# Minibinder interface on a thioesterase domain-containing protein

The binder covers a surface made of the target's N-terminal strand and the loop after it, a largely hydrophobic helix face, and a neighbouring patch that extends toward the C-terminus. The target is a thioesterase domain-containing protein, and the binder is a 68-residue minibinder.

Target sequence: MELLVNEPGNVHYTMTIRDEHLSSPGTCHGGVLAGLMDATLGAAALSLAFTAGELVSTVEFKINYLHPVRLHDHLLAHGVVEHSGKTLVVSSALITCPTRDNLVVARGLGTFNRYPATKRDFHELLFPPDTN

Starting binder: MKIIFPKSLKAYSERDMHLLALALHLQALGFSDEEIVDAVSLIEENGATNDEIDALGREFGDFEVEIQ

Folding the sequences together gives this model.
């Protein structure tokens, strides 16, 4: 897998489907595509938030599986930030197969929280109140 | 994973490229927000070199940063 950070909020992931990615003879497992989508949507969001000294966490994402993916398919996932506000980043992505005439095999949309990377923001998470 | 940055990209310093690449790698592996923040903060506090950042990333699988 390779990730190109073209600019903040614009990334490309590439991967080639191999035997370990298959769920049946010649057919790529849907979980592999979901992993690529999650990574692509998240990388677009994080690459933008990082310019402001921030990290992101996933609120949710969705994937639509549009066409079967096969052994040896070369996949290109293009992720972009659609919206960035004070607390939320929305990113979208398309997964295409350049070796199959740029067939769109999946698409997705994700929402991410953005937050400052400081130790003080995590104190409550490390030492939660104990309640019985 | 191999993370590639165009050398002409002005949005990040070279050090930020290595730090972002590590954060992207750990996020893709499913590390928690706290773990990623702790790793980035520790690197900044210790003044780790870019080679030391990359070596840390390689402790968690294939990891390479390429600028151009």
């Amino acid at each position: 897998m390779e990730l190109l950070v073209n600019e903040p909020g614009n990334v490309h992931y590439t991967m080639t489907i191999r035997d370990e990615h298959l769920s049946s003879p010649g057919t790529c497992h849907g979980g592999v595509l979901a992993g690529l989508m999650d990574a692509t949507l998240g990388a677009a969001a994080l690459s933008l938030a990082f310019t402001a000294g921030e990290l992101v966490s996933t609120v949710e994402f969705k994937i639509n599986y549009l066409h079967p993916v096969r052994l040896h398919d070369h996949l290109l996932a293009h992720g972009v930030v659609e919206h960035s506000g004070k607390t939320l980043v929305v990113s979208s992505a398309l997964i295409t197969c350049p070796t199959r005439d740029n067939l769109v095999v999946a698409r997705g949309l994700g929402t991410f929280n953005r937050y400052p990377a400081t130790k003080r923001d995590f104190h409550e998470l490390l030492f939660p109140p104990d309640t019985n | 994973m191999k993370i590639i940055f165009p050398k002409s990209l002005k949005a990040y310093s070279e050090r930020d490229m290595h730090l972002l690449a590590l954060a992207l790698h750990l996020q893709a592996l499913g590390f928690s927000d706290e773990e990623i923040v702790d790793a980035v903060s520790l690197i900044e506090e210790n003044g780790a070199t870019n080679d030391e950042i990359d070596a840390l990333g390689r402790e968690f699988g294939d990891f390479e940063v390429e600028i151009q």

The binder's first strand pairs with the target's N-terminal strand, and its next loop passes target P8. Binder helix 1 lies against target A43, L46, S47 and F50, while helix 2 reaches target L55, Y115 and F122.

All structures and effects on binding here are computed predictions, not measurements. Each design adds swaps to the reference, the best binder so far, which is initially the starting sequence. Swaps always refer to binder residues.

## The loop, the strand and their neighbours

The first design combines A11Y, Y12S and V37S. Binder A11 touches target P8, Y12 touches target V5, P8 and T51 and hydrogen-bonds to the S47 backbone, and V37 meets target L55 and F122. By the model's reckoning, the variant binds about as well as the reference, which stays. S12 has no lasting contact, but Y11 reaches target P8, F50 and T51 and takes over the S47 bond, so one tyrosine may stand in for the other. S37 lies against target Y115.

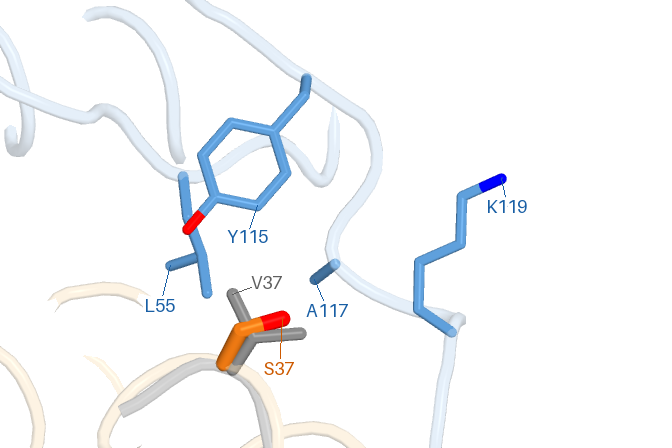
V37S near target L55, Y115, A117 and K119, with the old binder overlaid on the new pose, the old side chain gray, the new one orange and target residues blue. Dashes in these pictures mark polar contacts in a single prediction; the text follows the consensus of the predictions, so the two can differ.

I3T, F5A and L9A replace side chains resting on target L3, V5 and E7, respectively. Predicted affinity falls far below the reference. The model cannot place this binder reliably, which suggests that the strand and loop need some of this hydrophobic bulk to dock or fold.

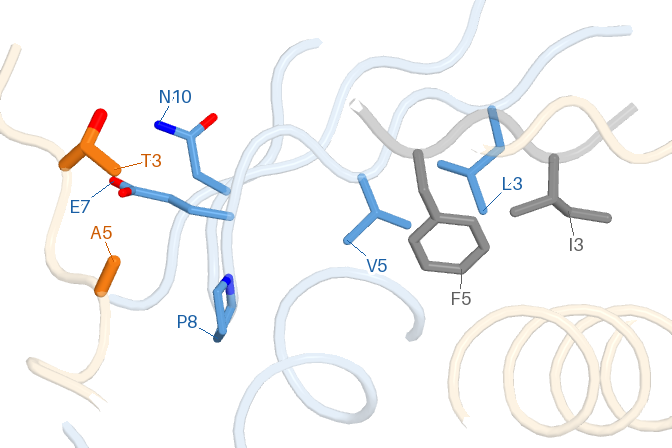
I3T and F5A overlaid on the earlier design's pose, near target L3, V5, E7 and P8.

## Helices 1 and 2 and the adjoining loop

L24V shortens a leucine touching target L3, A43 and L46, and D33I replaces an aspartate hydrogen-bonded to target Y115. In the prediction, the pair seems to help binding, and this design becomes the reference. V24 keeps target L3 and L46, I33 lies against target L55 and Y115, and binder S41 gains a hydrogen bond to the target K119 backbone. A nonpolar residue plausibly suits the L55 patch better than a charge, though neither swap is tested alone.

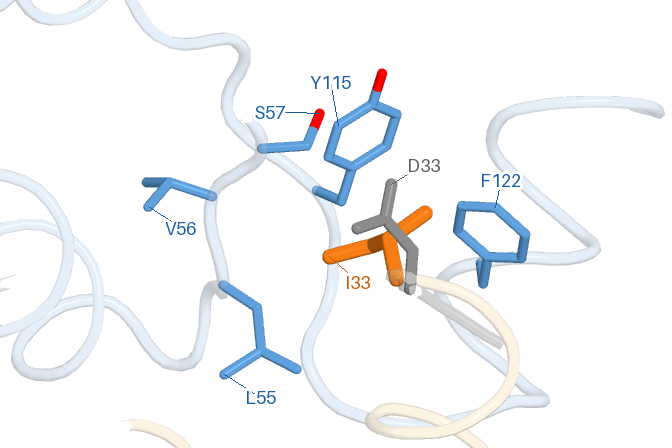
D33I among target L55, V56, S57, Y115 and F122.

L19I and V37I alter a leucine on target F50 and a valine that now touches target T118, K119 and F122. Together they strengthen modelled binding, and both carry forward. I19 stays on F50, I37 shifts to target A117 and T118, and binder I33 extends to target V56 and S57. Helix 2 may be seated better, although binder E34 loses target F122.

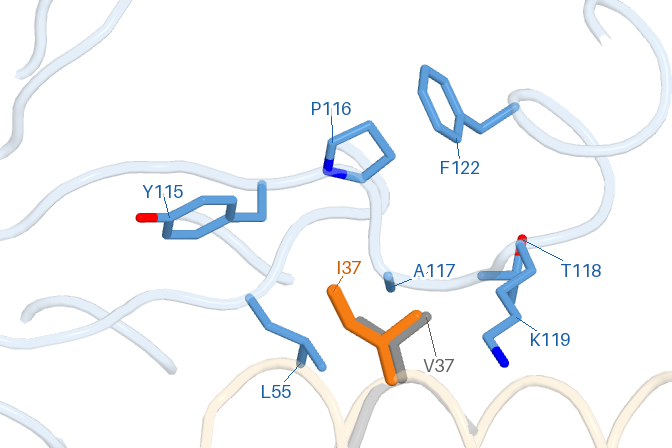
V37I beside target A117, T118, K119 and F122.

Y12S and S41D come next. Binder Y12 touches target P8, F50 and T51 and bonds to the S47 backbone, while S41 bonds to the target K119 backbone. The model rates this a far weaker binder than the reference. S12 makes no stable contact, and D41 touches target F122 without the K119 bond. With no tyrosine at position 11 to compensate, the loop probably loses its anchor, though the new charge may also cost something.

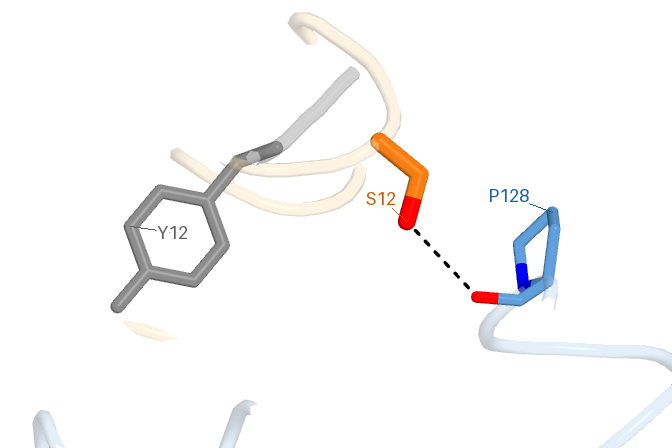
Y12S with target P128, the old binder overlaid on the new pose.

I19M and I37F replace isoleucines that touch target F50 and target A117 and T118, respectively. Computed affinity decreases relative to the reference. M19 still meets F50, but binder Y12 and D16 lose it, and F37 reaches target L55, Y115 and R120. The longer side chains may disturb the packing around them.

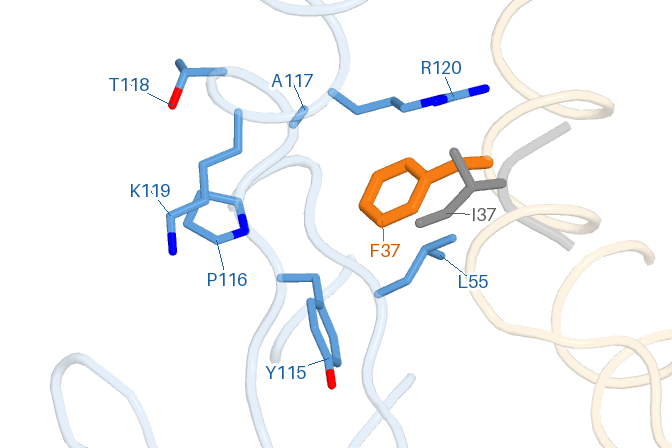
I37F near target L55, Y115, A117, T118 and R120.

## The paired strands and the hydrophobic patches

I3Y, I4Q and L20E are made together. Binder I3 touches target L3, I4 touches target L4 and forms backbone hydrogen bonds with L3 and V5, and L20 sits against target L46, S47 and F50. The swaps greatly weaken predicted binding. All the new residues keep those partners, so the contacts alone explain little. One likely cost is pressing the charge of E20 against a hydrophobic surface.

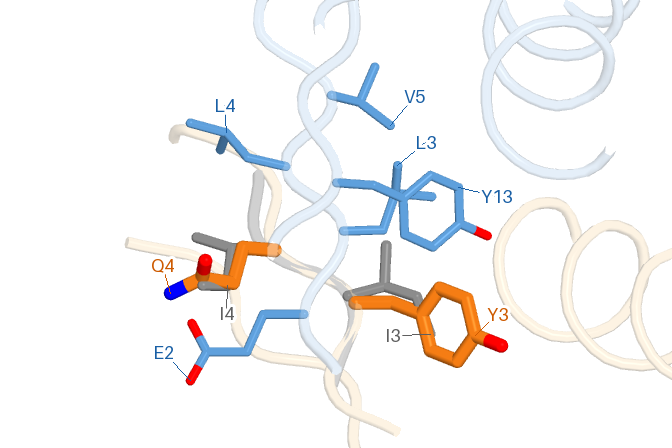
I4Q and I3Y alongside target E2, L3, L4, V5 and Y13.

L9V trims a leucine on target E7, and I33D replaces the isoleucine spanning target L55, V56, S57 and Y115. As modelled, this seems to hurt binding badly. V9 touches target N6 and E7, whereas D33 only grazes V56, S57 and Y115 and leaves L55. This again suggests that position 33 is better hydrophobic.

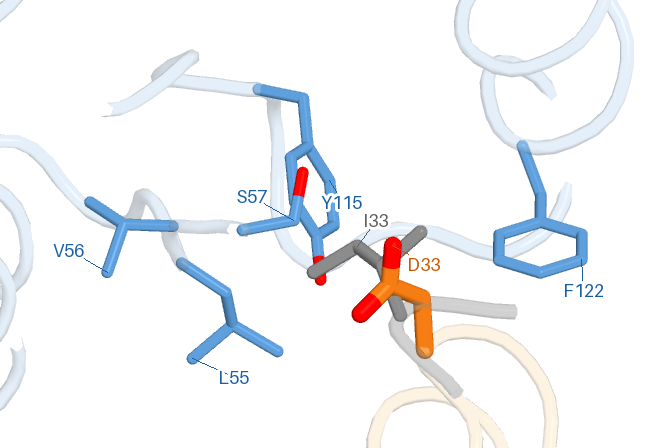
I33D facing target L55, V56, S57 and Y115.

A11W and I19Y put aromatic rings where the binder touches target P8 and F50, respectively. By the model's estimate, the variant is a much weaker binder than the reference. W11 meets target E7 and P8, and Y19 stays on F50 while binder Y12 and D16 lose it. The same loss accompanies M19, hinting that long side chains here crowd their neighbours.

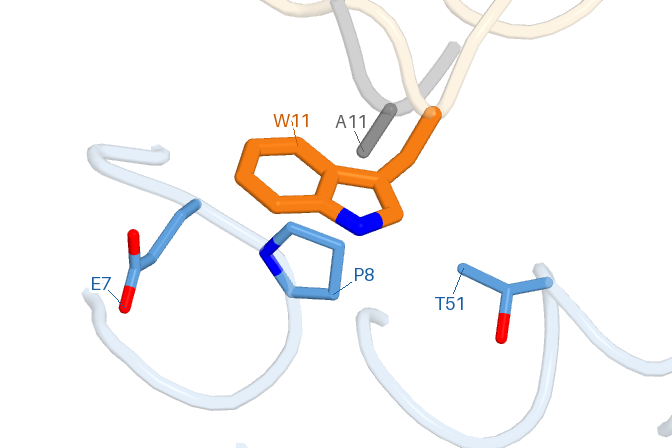
A11W next to target E7, P8 and T51.

I3T and I4N change the strand residues on target L3 and L4, and S41Y replaces the serine bonded to the target K119 backbone. Expected affinity drops sharply from the reference. No dependable bound arrangement emerges, so new contacts cannot be read. The earlier design containing I3T behaves likewise, consistent with a need for a hydrophobic strand, but both include other swaps.

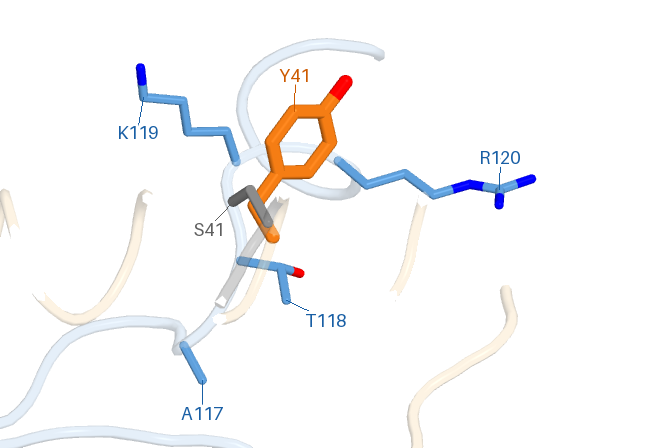
S41Y overlaid on the earlier design's pose, near target A117, T118, K119 and R120.

## The target helix around G42

V24L, Q27F and I37V span both binder helices. V24 touches target L3 and L46, Q27 only brushes target G42, A43, L46 and V56, and I37 meets target A117 and T118. The combination strengthens predicted binding and becomes the reference. L24 regains target A43, F27 lies on target G42 and F112, and V37 joins binder I33 and E34 on target F122. Glycine has no side chain, so G42 plausibly leaves room for a ring, although the restored leucine and valine may contribute too.

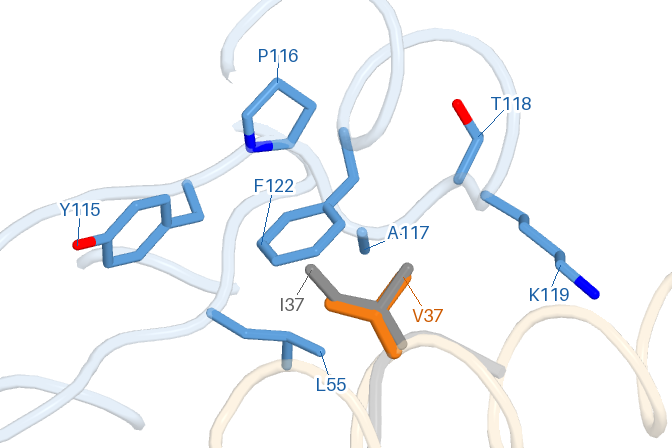
I37V beside target L55, A117, T118 and F122.

D16F replaces an aspartate on target F50, and F27Q removes the ring from target G42 and F112. In the model, the pair seems to hurt binding. F16 touches target F50, T51 and F127, while Q27 touches target L46 and bonds to the G42 backbone. The added packing at position 16 apparently does not make up for losses at target F112 and F122.

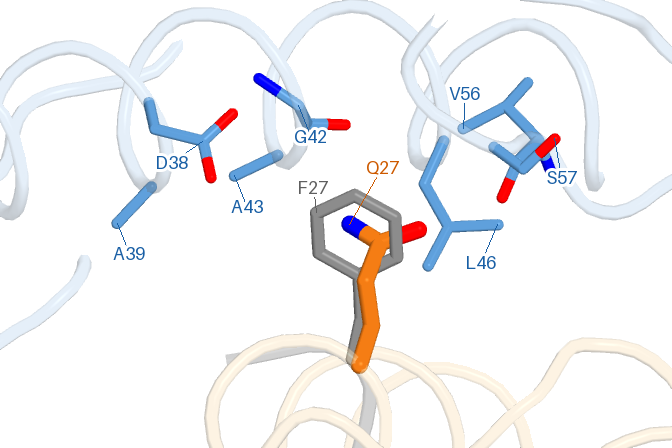
F27Q near target G42, A43, L46 and V56.

F27R changes the same ring on target G42 and F112, and A55E changes a helix 3 residue with no persistent target contact. The model ranks the variant as a weaker binder than the reference. R27 keeps G42, forms a salt bridge with target D38, and hydrogen-bonds to that residue's backbone and to target T58. E55 stays out of contact. The polar bonds probably do not repay the cost of stripping water from arginine and giving up F112.

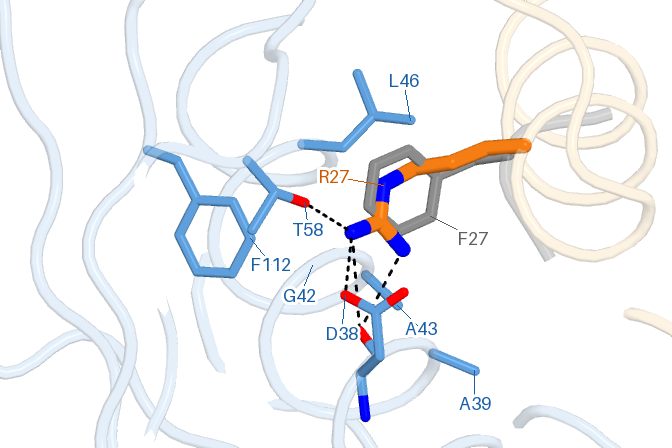
F27R among target D38, G42, T58 and F112.

## The flanks near target V5, P8 and K119

F5V shrinks the ring on target V5, and S41F replaces the serine that touches target K119 and bonds to its backbone. Predicted affinity decreases relative to the reference. Binder V5 hardly reaches target V5, F41 trades K119 for target R120, and binder L20 loses target L46 and S47. Either swap could be loosening the fit.

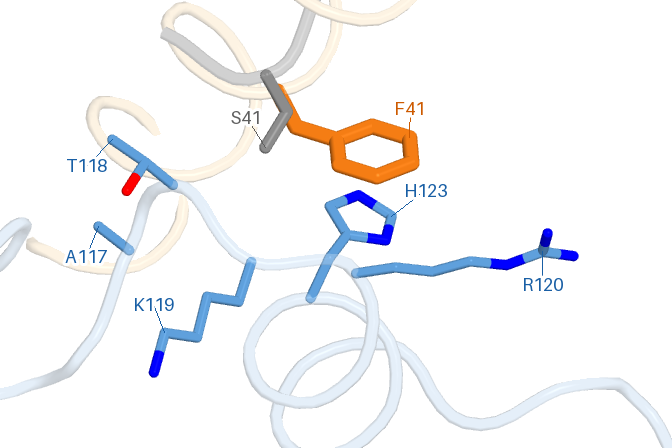
S41F near target K119, R120 and H123.

A11K, I36V and D38V alter a binder alanine on target P8 and residues that skim target L55 and K119, respectively. They substantially weaken computed binding. K11 stays on P8, V36 still skims L55, and V38 has no regular partner. These small local changes do not explain the drop, but binder F27 loses target G42 and F112 and I33 loses target V56, suggesting a wider shift.

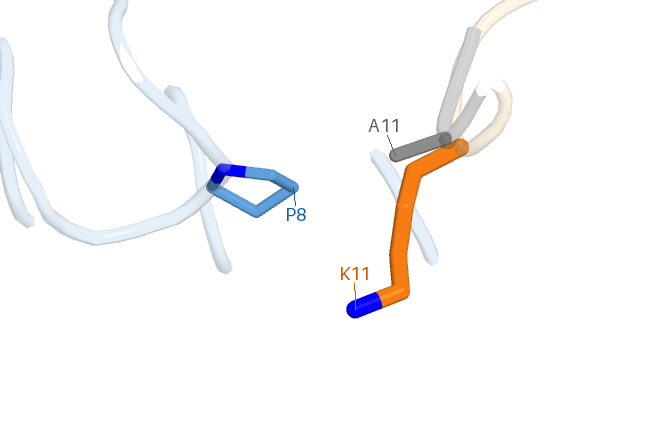
A11K beside target P8.

F5W, P6I and V40I enlarge residues touching target V5, L4 and L55, respectively. The prediction suggests that they hurt binding considerably. Each keeps its partner, while at target K119 the hydrogen bond from binder S41 gives way to a salt bridge from binder E45. The contacts offer no clear cause, though crowding or the loss of proline's rigidity is possible.

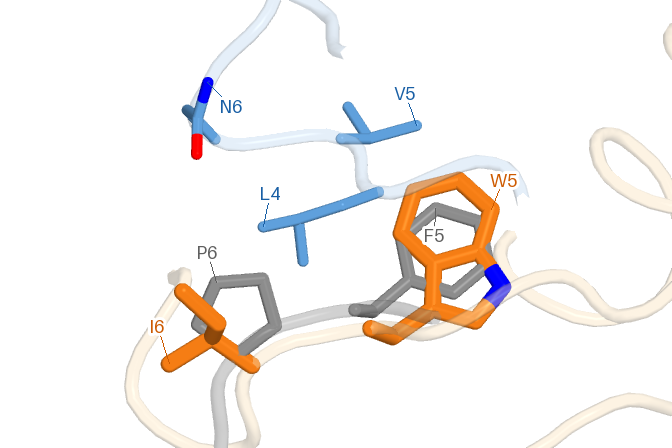
P6I and F5W along target L4, V5 and N6.

A11M and I19V change the residues on target P8 and F50, respectively. By the model's reckoning, this binder is about as good as the reference, which is kept. M11 and V19 retain those partners, suggesting that a flexible nonpolar chain at 11 and a compact branched one at 19 are tolerated together.

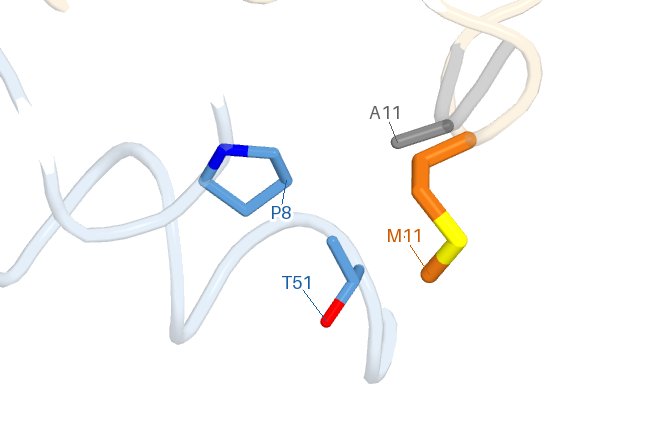
A11M near target P8 and T51.

## What the target wants from a binder

The best design overall is the reference formed by V24L, Q27F and I37V. Positions 24 and 37 are back at their original residues, so it differs from the start by L19I, Q27F and D33I. It is predicted to bind far better than the start, with a confidently modelled interface.

Final binder: MKIIFPKSLKAYSERDMHILALALHLFALGFSIEEIVDAVSLIEENGATNDEIDALGREFGDFEVEIQ

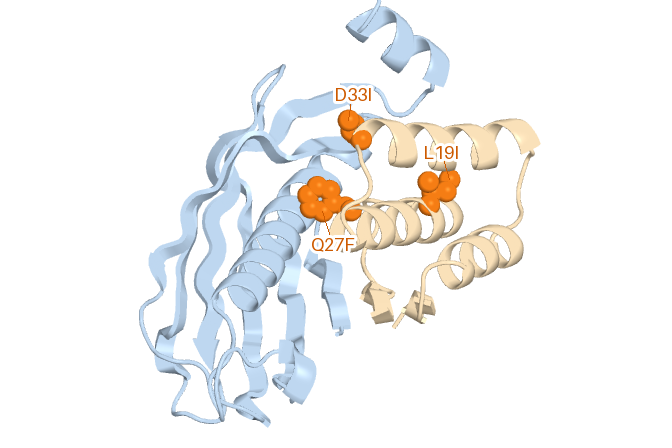
The final complex, with the target pale blue, the binder pale orange and side chains that differ from the start as orange spheres.

The predictions favor a mostly hydrophobic interface held in register by backbone hydrogen bonds, though each positional preference is inferred from combined swaps. Binder K2 and I4 pair with the target's N-terminal strand, and nonpolar I3, I4 and F5 cover its side chains. The loop does best with a tyrosine reaching target S47 and T51, from position 12 or possibly 11.

On helix 1, the favored residues are a compact branched side chain at 19 beside target F50, leucine at 20, leucine or valine at 24, and phenylalanine at 27 over target G42 and F112. On helix 2, they are isoleucine at 33 against target L55 and Y115, a modestly sized residue at 37, and serine at 41 to bond with the target K119 backbone.

The predictions disfavor designs with smaller or more polar strand residues, a charge at 20, 27 or 33, long or aromatic side chains at 19, or rings at 37 or 41. Added bulk or a new salt bridge does not by itself improve modelled binding on this surface.